Binding a ribosomal-protein-alanine N-acetyltransferase with a minibinder

The target, a ribosomal-protein-alanine N-acetyltransferase from Eubacteriales: MRTMEILTERLCLKEYDKSCINDFYKLKSCPSVWTYSTFVPVQSMGEAELLLNEQIVSRQQNKGGFMPLYKRDNGQYIGEAGIISINRNADRCEIGYNLLPEFWNQGYATEIATKLVLHAINALKFERVEALVLSDNKASCRVMEKCGFKCEGILRHFNKHDDNYRDVNYYGIISSDINSI

The starting minibinder, 94 residues long: MGKKVAILILPRGRGGNYATAAVQVGDNFFEVEYKIDTKSKKAKKQFRKYVRRRYMIFDNVDDALDFLREIKKLVDEESKKKLQKLIKKLEKLK

Predicted complex (target, then binder):
């Protein structure tokens, strides 16, 4: 089993395994985490277990996926982040994060997103990193701006949540944005 | 416990035409990614239904197989082959 660990000043990104199920369930069942997502919170531990197994397999198959995020000082689970979509034909990937509400507004999202961009470009040799953020999700839009993403457009009615169409901001950052200095 | 089967249908990609079916039977975990037959309105309608009711528990392997065979009728030709492989694996666990 491959172990992956990405470190920031305050955070550690690891790999999901089956022992993560309680933390995973807490995150996936918390409705406020998913306000700006098409993901519907899980309704049971059984659903969460199957979803966790699928995420573990996706990572093992190098298809990308979320990884558990912990505070380095006390080991506390705060959510997840990762490279969630990969297109190696074009050397581009997508990142994402989902944090538990008690860890919002503390710079954690910016910290891990910045690290994922640097890791994707410098270590994994992607040319381009993307993020798709609902236009109404102002907090995540600010995170993208702080990380140095450019908003390259607004994808009108890109998502459908129930019977409501939602706009999505398309963020991108390329290797020359990071390494041109 | 009478060989219950849990199935999770996860939509994939940005086009609304792909899903992963993740299947658990006891300690056995299987998955297949499939593409719906985009020329079939019936397939698109049933896809939306399955994505909405994404987590299902079947009391036995035969009921789960019936569900997967129903999905198989609604997917493109490449995906039919992938689903048949999954069906064969589940048939061994009856």
């Amino acid at each position: 089993m491959r172990t992956m660990e990405i470190l920031t000043e305050r955070l550690c990104l690891k790999e999901y395994d089956k022992s993560c199920i309680n933390d995973f369930y807490k995150l996936k069942s918390c409705p406020s985490v998913w306000t700006y997502s098409t993901f519907v919170p899980v309704q049971s531990m059984g659903e969460a277990e199957l979803l966790l197994n699928e995420q573990i397999v996706s990572r093992q198959q190098n298809k990308g996926g979320f990884m558990p995020l912990y505070k380095r000082d006390n080991g506390q689970y705060i959510g997840e982040a990762g490279i969630i979509s990969i297109n190696r034909n074009a050397d581009r990937c997508e990142i994402g994060y989902n944090l538990l509400p008690e860890f919002w507004n503390q710079g954690y999202a910016t910290e891990i997103a910045t690290k994922l961009v640097l890791h994707a470009i410098n270590a994994l040799k992607f040319e381009r990193v993307e993020a798709l953020v609902l236009s109404d999700n102002k907090a995540s839009c600010r995170v993208m701006e702080k990380c140095g993403f450019k908003c390259e457009g607004i994808l009108r009615h890109f998502n459908k949540h129930d019977d409501n169409y939602r706009d999505v901001n398309y963020y991108g950052i390329i290797s020359s944005d990071i390494n041109s200095i | 416990m009478g060989k219950k089967v849990a199935i999770l249908i996860l939509p994939r990609g940005r086009g609304g035409n792909y899903a992963t079916a993740a299947v658990q039977v006891g300690d056995n975990f299987f998955e297949v990614e499939y593409k719906i037959d985009t020329k079939s309105k019936k397939a698109k309608k049933q896809f939306r239904k399955y994505v909405r009711r994404r987590y299902m528990i079947f009391d036995n392997v035969d009921d789960a197989l019936d569900f997967l065979r129903e999905i198989k009728k609604l997917v493109d030709e490449e995906s039919k082959k992938k689903l048949q492989k999954l069906i064969k694996k589940l048939e061994k666990l009856k």

The site centres on a target helix bearing nonpolar L50, L51 and V57 among E47, N53 and E54. Binder strands cover it with L8, L10, A22, Q24, F29, E31 and Y55. From the binder's loops, R12 reaches target E54, R14 reaches target strand residues E94, E130 and L132, and R54 meets target E47 and the loop at V40 and P41.

Every structure and outcome here reflects a computed prediction, not a laboratory measurement. Each trial mutates the running best, initially the starting design, and mutations always name binder residues.

Trial 1 makes F29S/R54W, and the computed outcome is strongly negative for binding. Binder F29 originally rests against target L50, N53, E54 and V57, while binder R54 forms a salt bridge with target E47 and hydrogen-bonds to the backbone of V40 and P41. The variant cannot be placed reliably, perhaps because serine covers little of the helix and tryptophan lacks the charge.

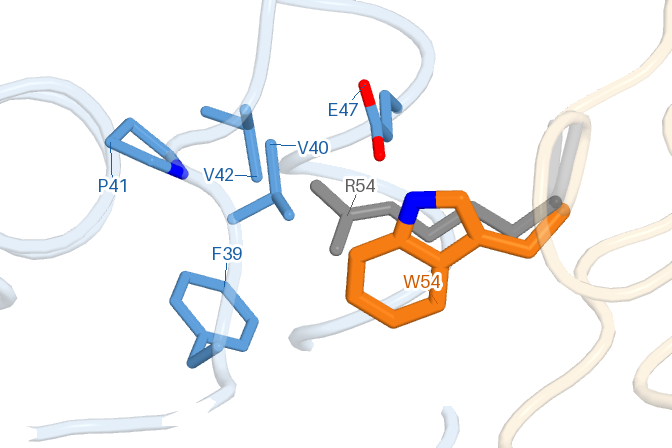
R54W overlaid on the earlier pose, with the old side chain gray, the new one orange, and target residues including V40, P41 and E47 blue. In every panel, a dashed line is a polar contact in that particular model; some don't hold up in repeat predictions, and the text doesn't count them.

Under F29D/R54L, trial 2, the interface is predicted to become much weaker, and no dependable binding mode emerges. Aspartate would replace the binder's ring with a negative charge near target E54, and leucine cannot reproduce the arginine's polar bonds. Either could be responsible.

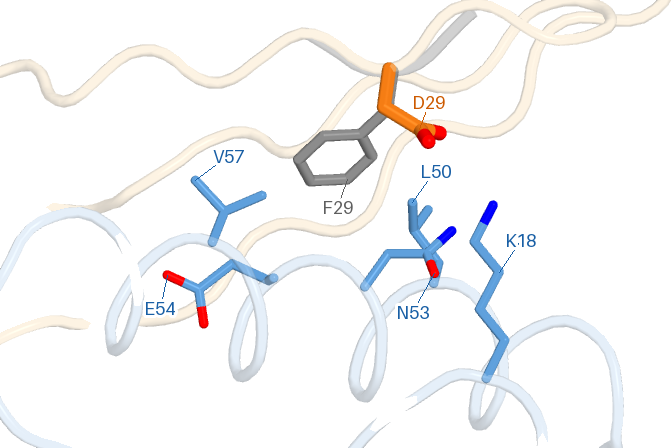
F29D overlaid on the earlier pose, beside target L50, N53, E54 and V57.

For Q24N/R54F, trial 3, the predicted binding outlook is strongly negative. Binder Q24, on the second strand, normally hydrogen-bonds to target N53. The shorter asparagine may not reach, and phenylalanine offers target E47 no countercharge, although the modelled complex is too uncertain to confirm either explanation.

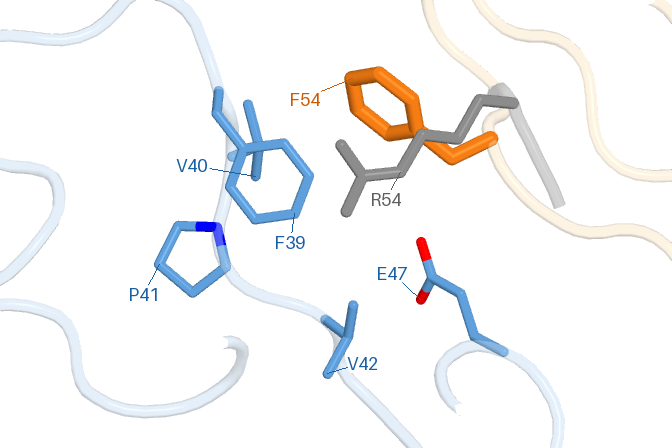
R54F overlaid on the earlier pose, beside target V40, P41 and E47.

In the presence of I7D/R14W/Q24N, trial 4, modelled binding appears greatly diminished, with no trustworthy placement. Binder I7 only grazes target L50, whereas binder R14 pairs with target E94 and E130 and leans on L132. Tryptophan forfeits that charge pairing, but the new acid in the first strand and the shortened amide may also contribute.

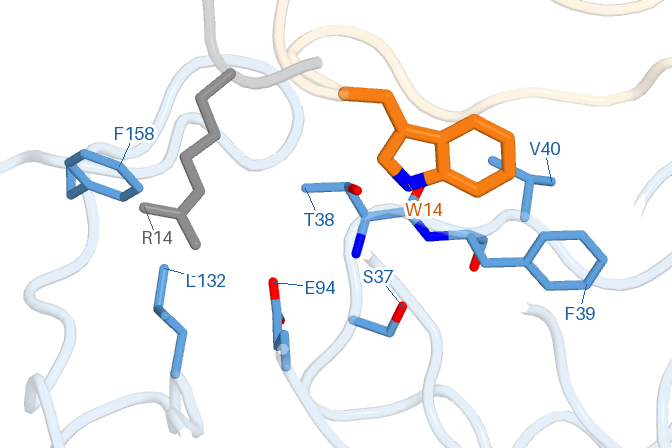
R14W overlaid on the earlier pose, beside target F39, E94, L132 and F158.

When Q24Y/R54I/Y55A is applied in trial 5, binding is expected to weaken sharply. Binder Y55, on the fourth strand, covers target G46, E47 and L50, a surface alanine could hardly span. The side chains that hydrogen-bond to target N53, V40 and P41 are also replaced, and the new contacts remain unresolved.

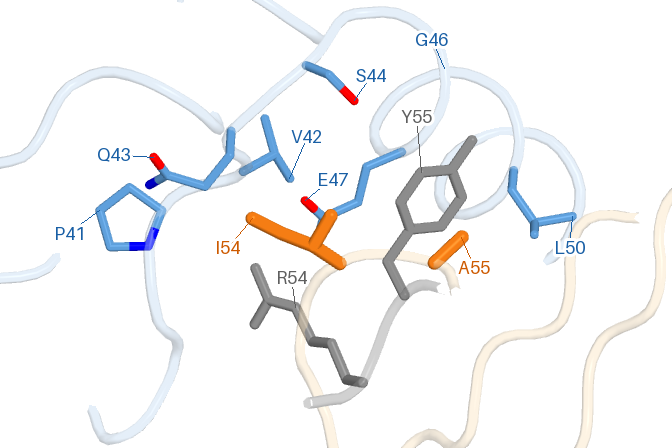
R54I/Y55A overlaid on the earlier pose, beside target P41, G46, E47 and L50.

Trial 6 makes A22L/F29M/E31K, and the computed outcome is negative for binding. Binder K31 turns a like-charge encounter with target E54 into a salt bridge but approaches target K63. Binder L22 keeps alanine's contacts, while M29 loses the ring's hold on target E54 and V57. The binder shifts: its R53 gains target V40 and E47, its L10 leaves target E54, and its R14 loses its salt bridges. These losses seem to outweigh the gains.

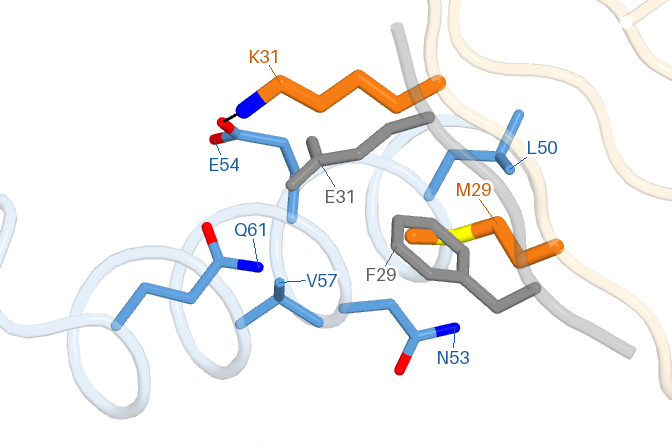
F29M/E31K beside target L50, N53, E54, V57 and Q61.

Under E31L/L74N, trial 8 aside for the moment, the comparison stays with the starting design.

For L8A/R14S/A22V, trial 7, the predicted binding outlook is strongly negative, and the binder has no settled position. Alanine probably leaves a gap where binder L8 meets target L50 and L51, serine cannot form salt bridges with target E94 and E130, and valine adds bulk near target L50 and E54. Their effects cannot be separated.

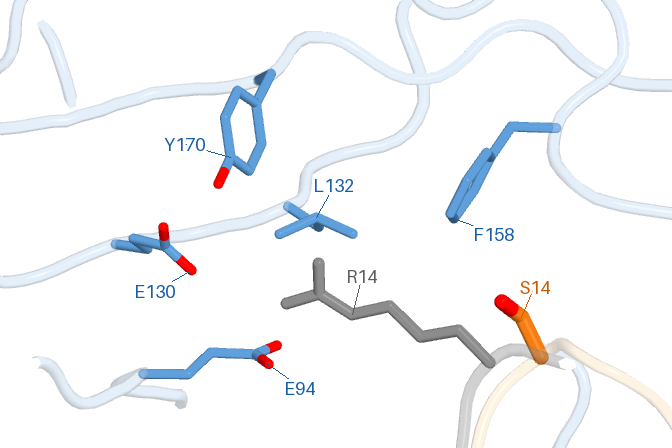
R14S overlaid on the earlier pose, beside target E94, E130 and L132.

In the presence of E31L/L74N, trial 8, modelled binding appears enhanced. On the binder's third strand, an acid close to target E54 gives way to a leucine lying against E54 and V57, plausibly exchanging repulsion for nonpolar packing. Binder R14 loses target E130, and binder A22 loses target E54. Position 74, in the binder's second helix, makes no lasting target contact before or after, but an indirect contribution cannot be excluded. Both mutations are carried forward.

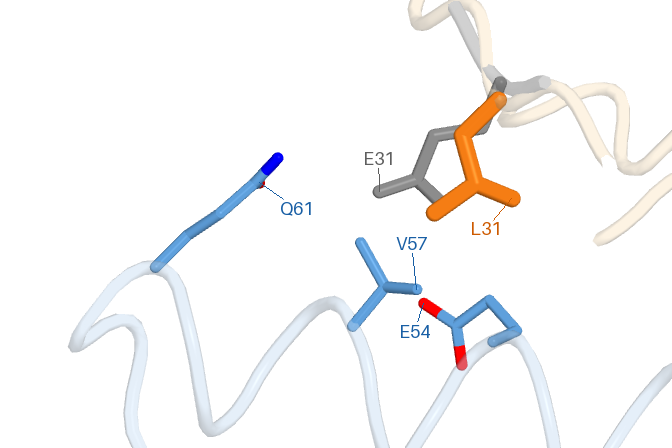
E31L beside target E54, V57 and Q61.

When Y50N/V51L/R53K is applied in trial 9, binding is expected to strengthen. Binder positions 50 and 51 lie in the first helix and 53 in a loop. None touches the target consistently in either form, so the contacts do not explain the gain. All three mutations join the running best.

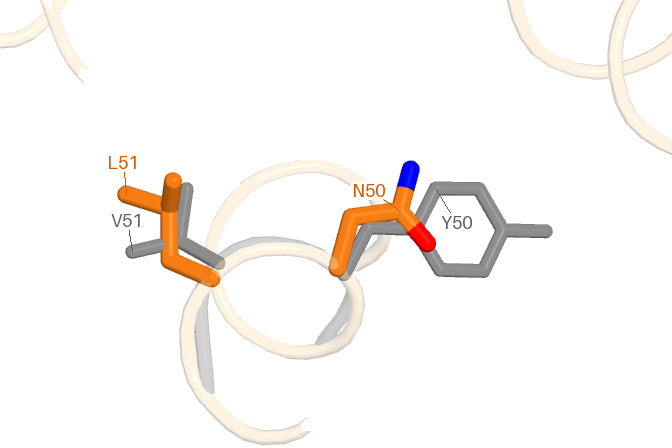
Y50N/V51L, with no target residue close enough to be drawn.

Trial 10 makes L8W/A22N/F29M, and the computed outcome is strongly negative for binding. In the running best, binder L8 fits against target E47, L50 and L51, and binder A22 just brushes L50. No reliable arrangement is found for the variant. Tryptophan may crowd this patch, asparagine brings a polar group to it, and methionine gives up the ring covering target V57.

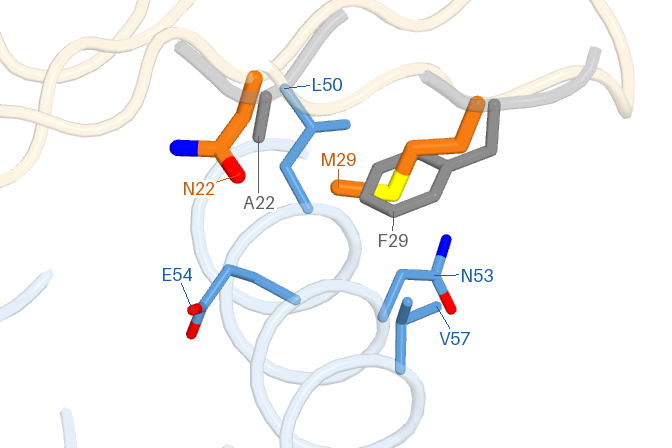
A22N/F29M overlaid on the earlier pose, beside target L50, N53, E54 and V57.

Under F29Y/R54S, trial 11, the interface is predicted to become much weaker. Binder Y29 touches target L50 and N53 and hydrogen-bonds to the backbone of E54, but leaves V57. Binder S54 merely skims target E47, with none of arginine's bonds. Binder A6, L8 and Q24 also lose contacts with target L50, E47 and N53, respectively. The new hydrogen bond apparently cannot offset this wider loosening.

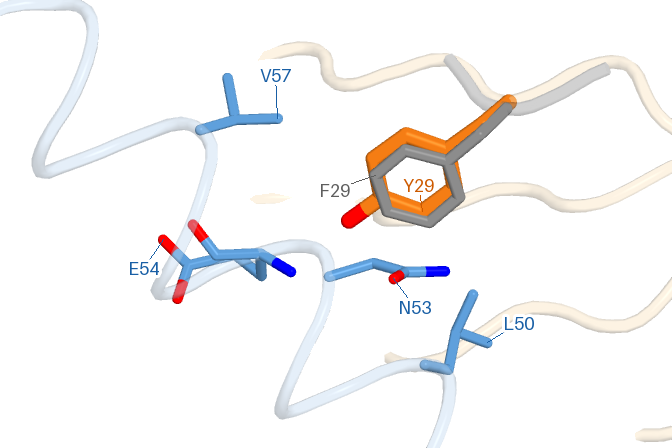
F29Y beside target L50, N53, E54 and V57.

For L8I/Q24V/F29N, trial 12, the predicted binding outlook is strongly negative, leaving the binder's orientation uncertain. Isoleucine changes the shape presented to target L50 and L51, valine's side chain cannot hydrogen-bond to target N53, and asparagine offers target V57 little nonpolar surface. Together they probably spoil the fit of sheet against helix.

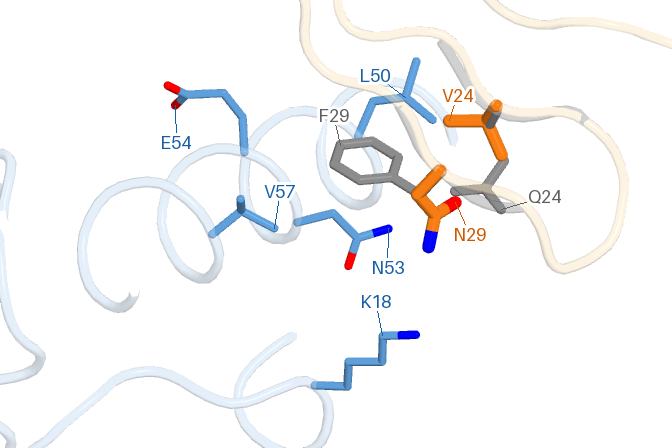
Q24V/F29N overlaid on the earlier pose, beside target L50, N53, E54 and V57.

In the presence of R14Y/R54K, trial 13, modelled binding appears diminished. Binder R14 pairs with target E94 and, once again, E130 in the running best, whereas Y14 makes no persistent contact. Binder K54 keeps the bonds to target E47 and V40 but loses the P41 hydrogen bond and the packing against V40. Its retained charge may explain why the decline is milder than in the preceding trials that replace R54.

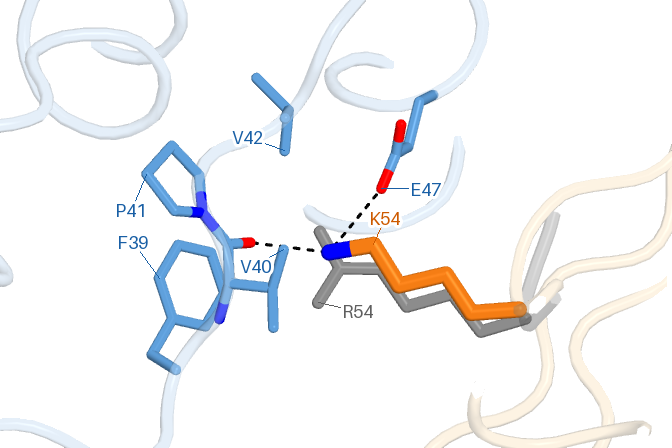
R54K beside target V40, P41 and E47.

When L8D/R12T/E33K is applied in trial 14, binding is expected to weaken sharply, and no credible complex results. Aspartate would put a charge against target L50 and L51, near the acidic E47, while threonine cannot keep binder R12's salt bridge with target E54. Binder E33, on the third strand, has no regular target partner, so its part is unclear.

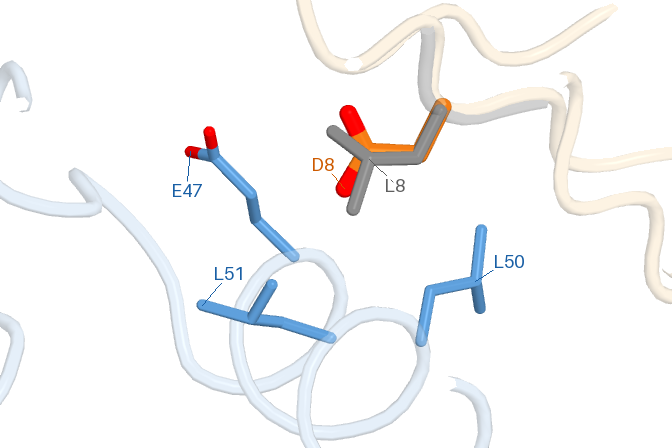
L8D overlaid on the earlier pose, beside target E47, L50 and L51.

Trial 15 makes N17I/Q24E/D63N, and the computed outcome is negative for binding. Binder E24 still lies against target L50 but loses glutamine's hydrogen bond to N53, and it adds negative charge near an acidic helix. This is a plausible cause, though not an isolated one. Binder positions 17, in a loop, and 63, in the second helix, remain without stable target contacts.

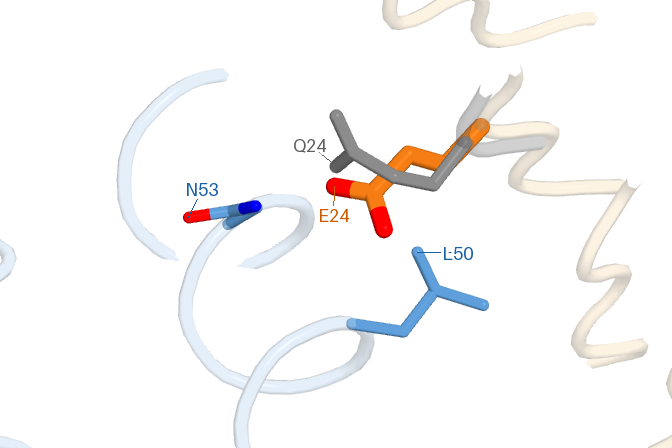
Q24E beside target L50 and N53.

The best design overall comes from trial 9 and carries E31L/Y50N/V51L/R53K/L74N. It is predicted to bind far better than the start, through a confidently modelled interface.

Its sequence: MGKKVAILILPRGRGGNYATAAVQVGDNFFLVEYKIDTKSKKAKKQFRKNLRKRYMIFDNVDDALDFLREIKKNVDEESKKKLQKLIKKLEKLK

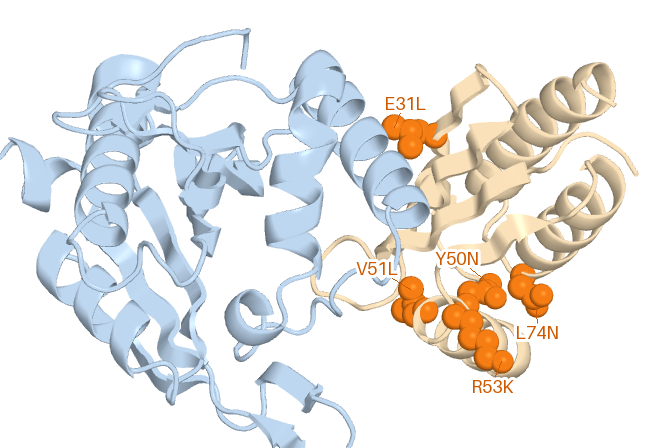
The final complex, with the target pale blue, the binder pale orange and side chains that differ from the start as orange spheres.

The predictions favor a largely nonpolar binder sheet over target L50, L51 and V57: small A6, leucines at 8, 10 and 31, and aromatic F29 and Y55, with a neutral amide at Q24 for target N53. Around it they favor arginines in the binder's loops: R12 for target E54, R14 for target E94 and E130, and R54 for target E47 and the backbone of V40 and P41. They disfavor acids facing the target helix, smaller or more polar replacements for the packing residues, and loss of those arginines. Because every trial combines mutations, the preference at any single position remains an inference.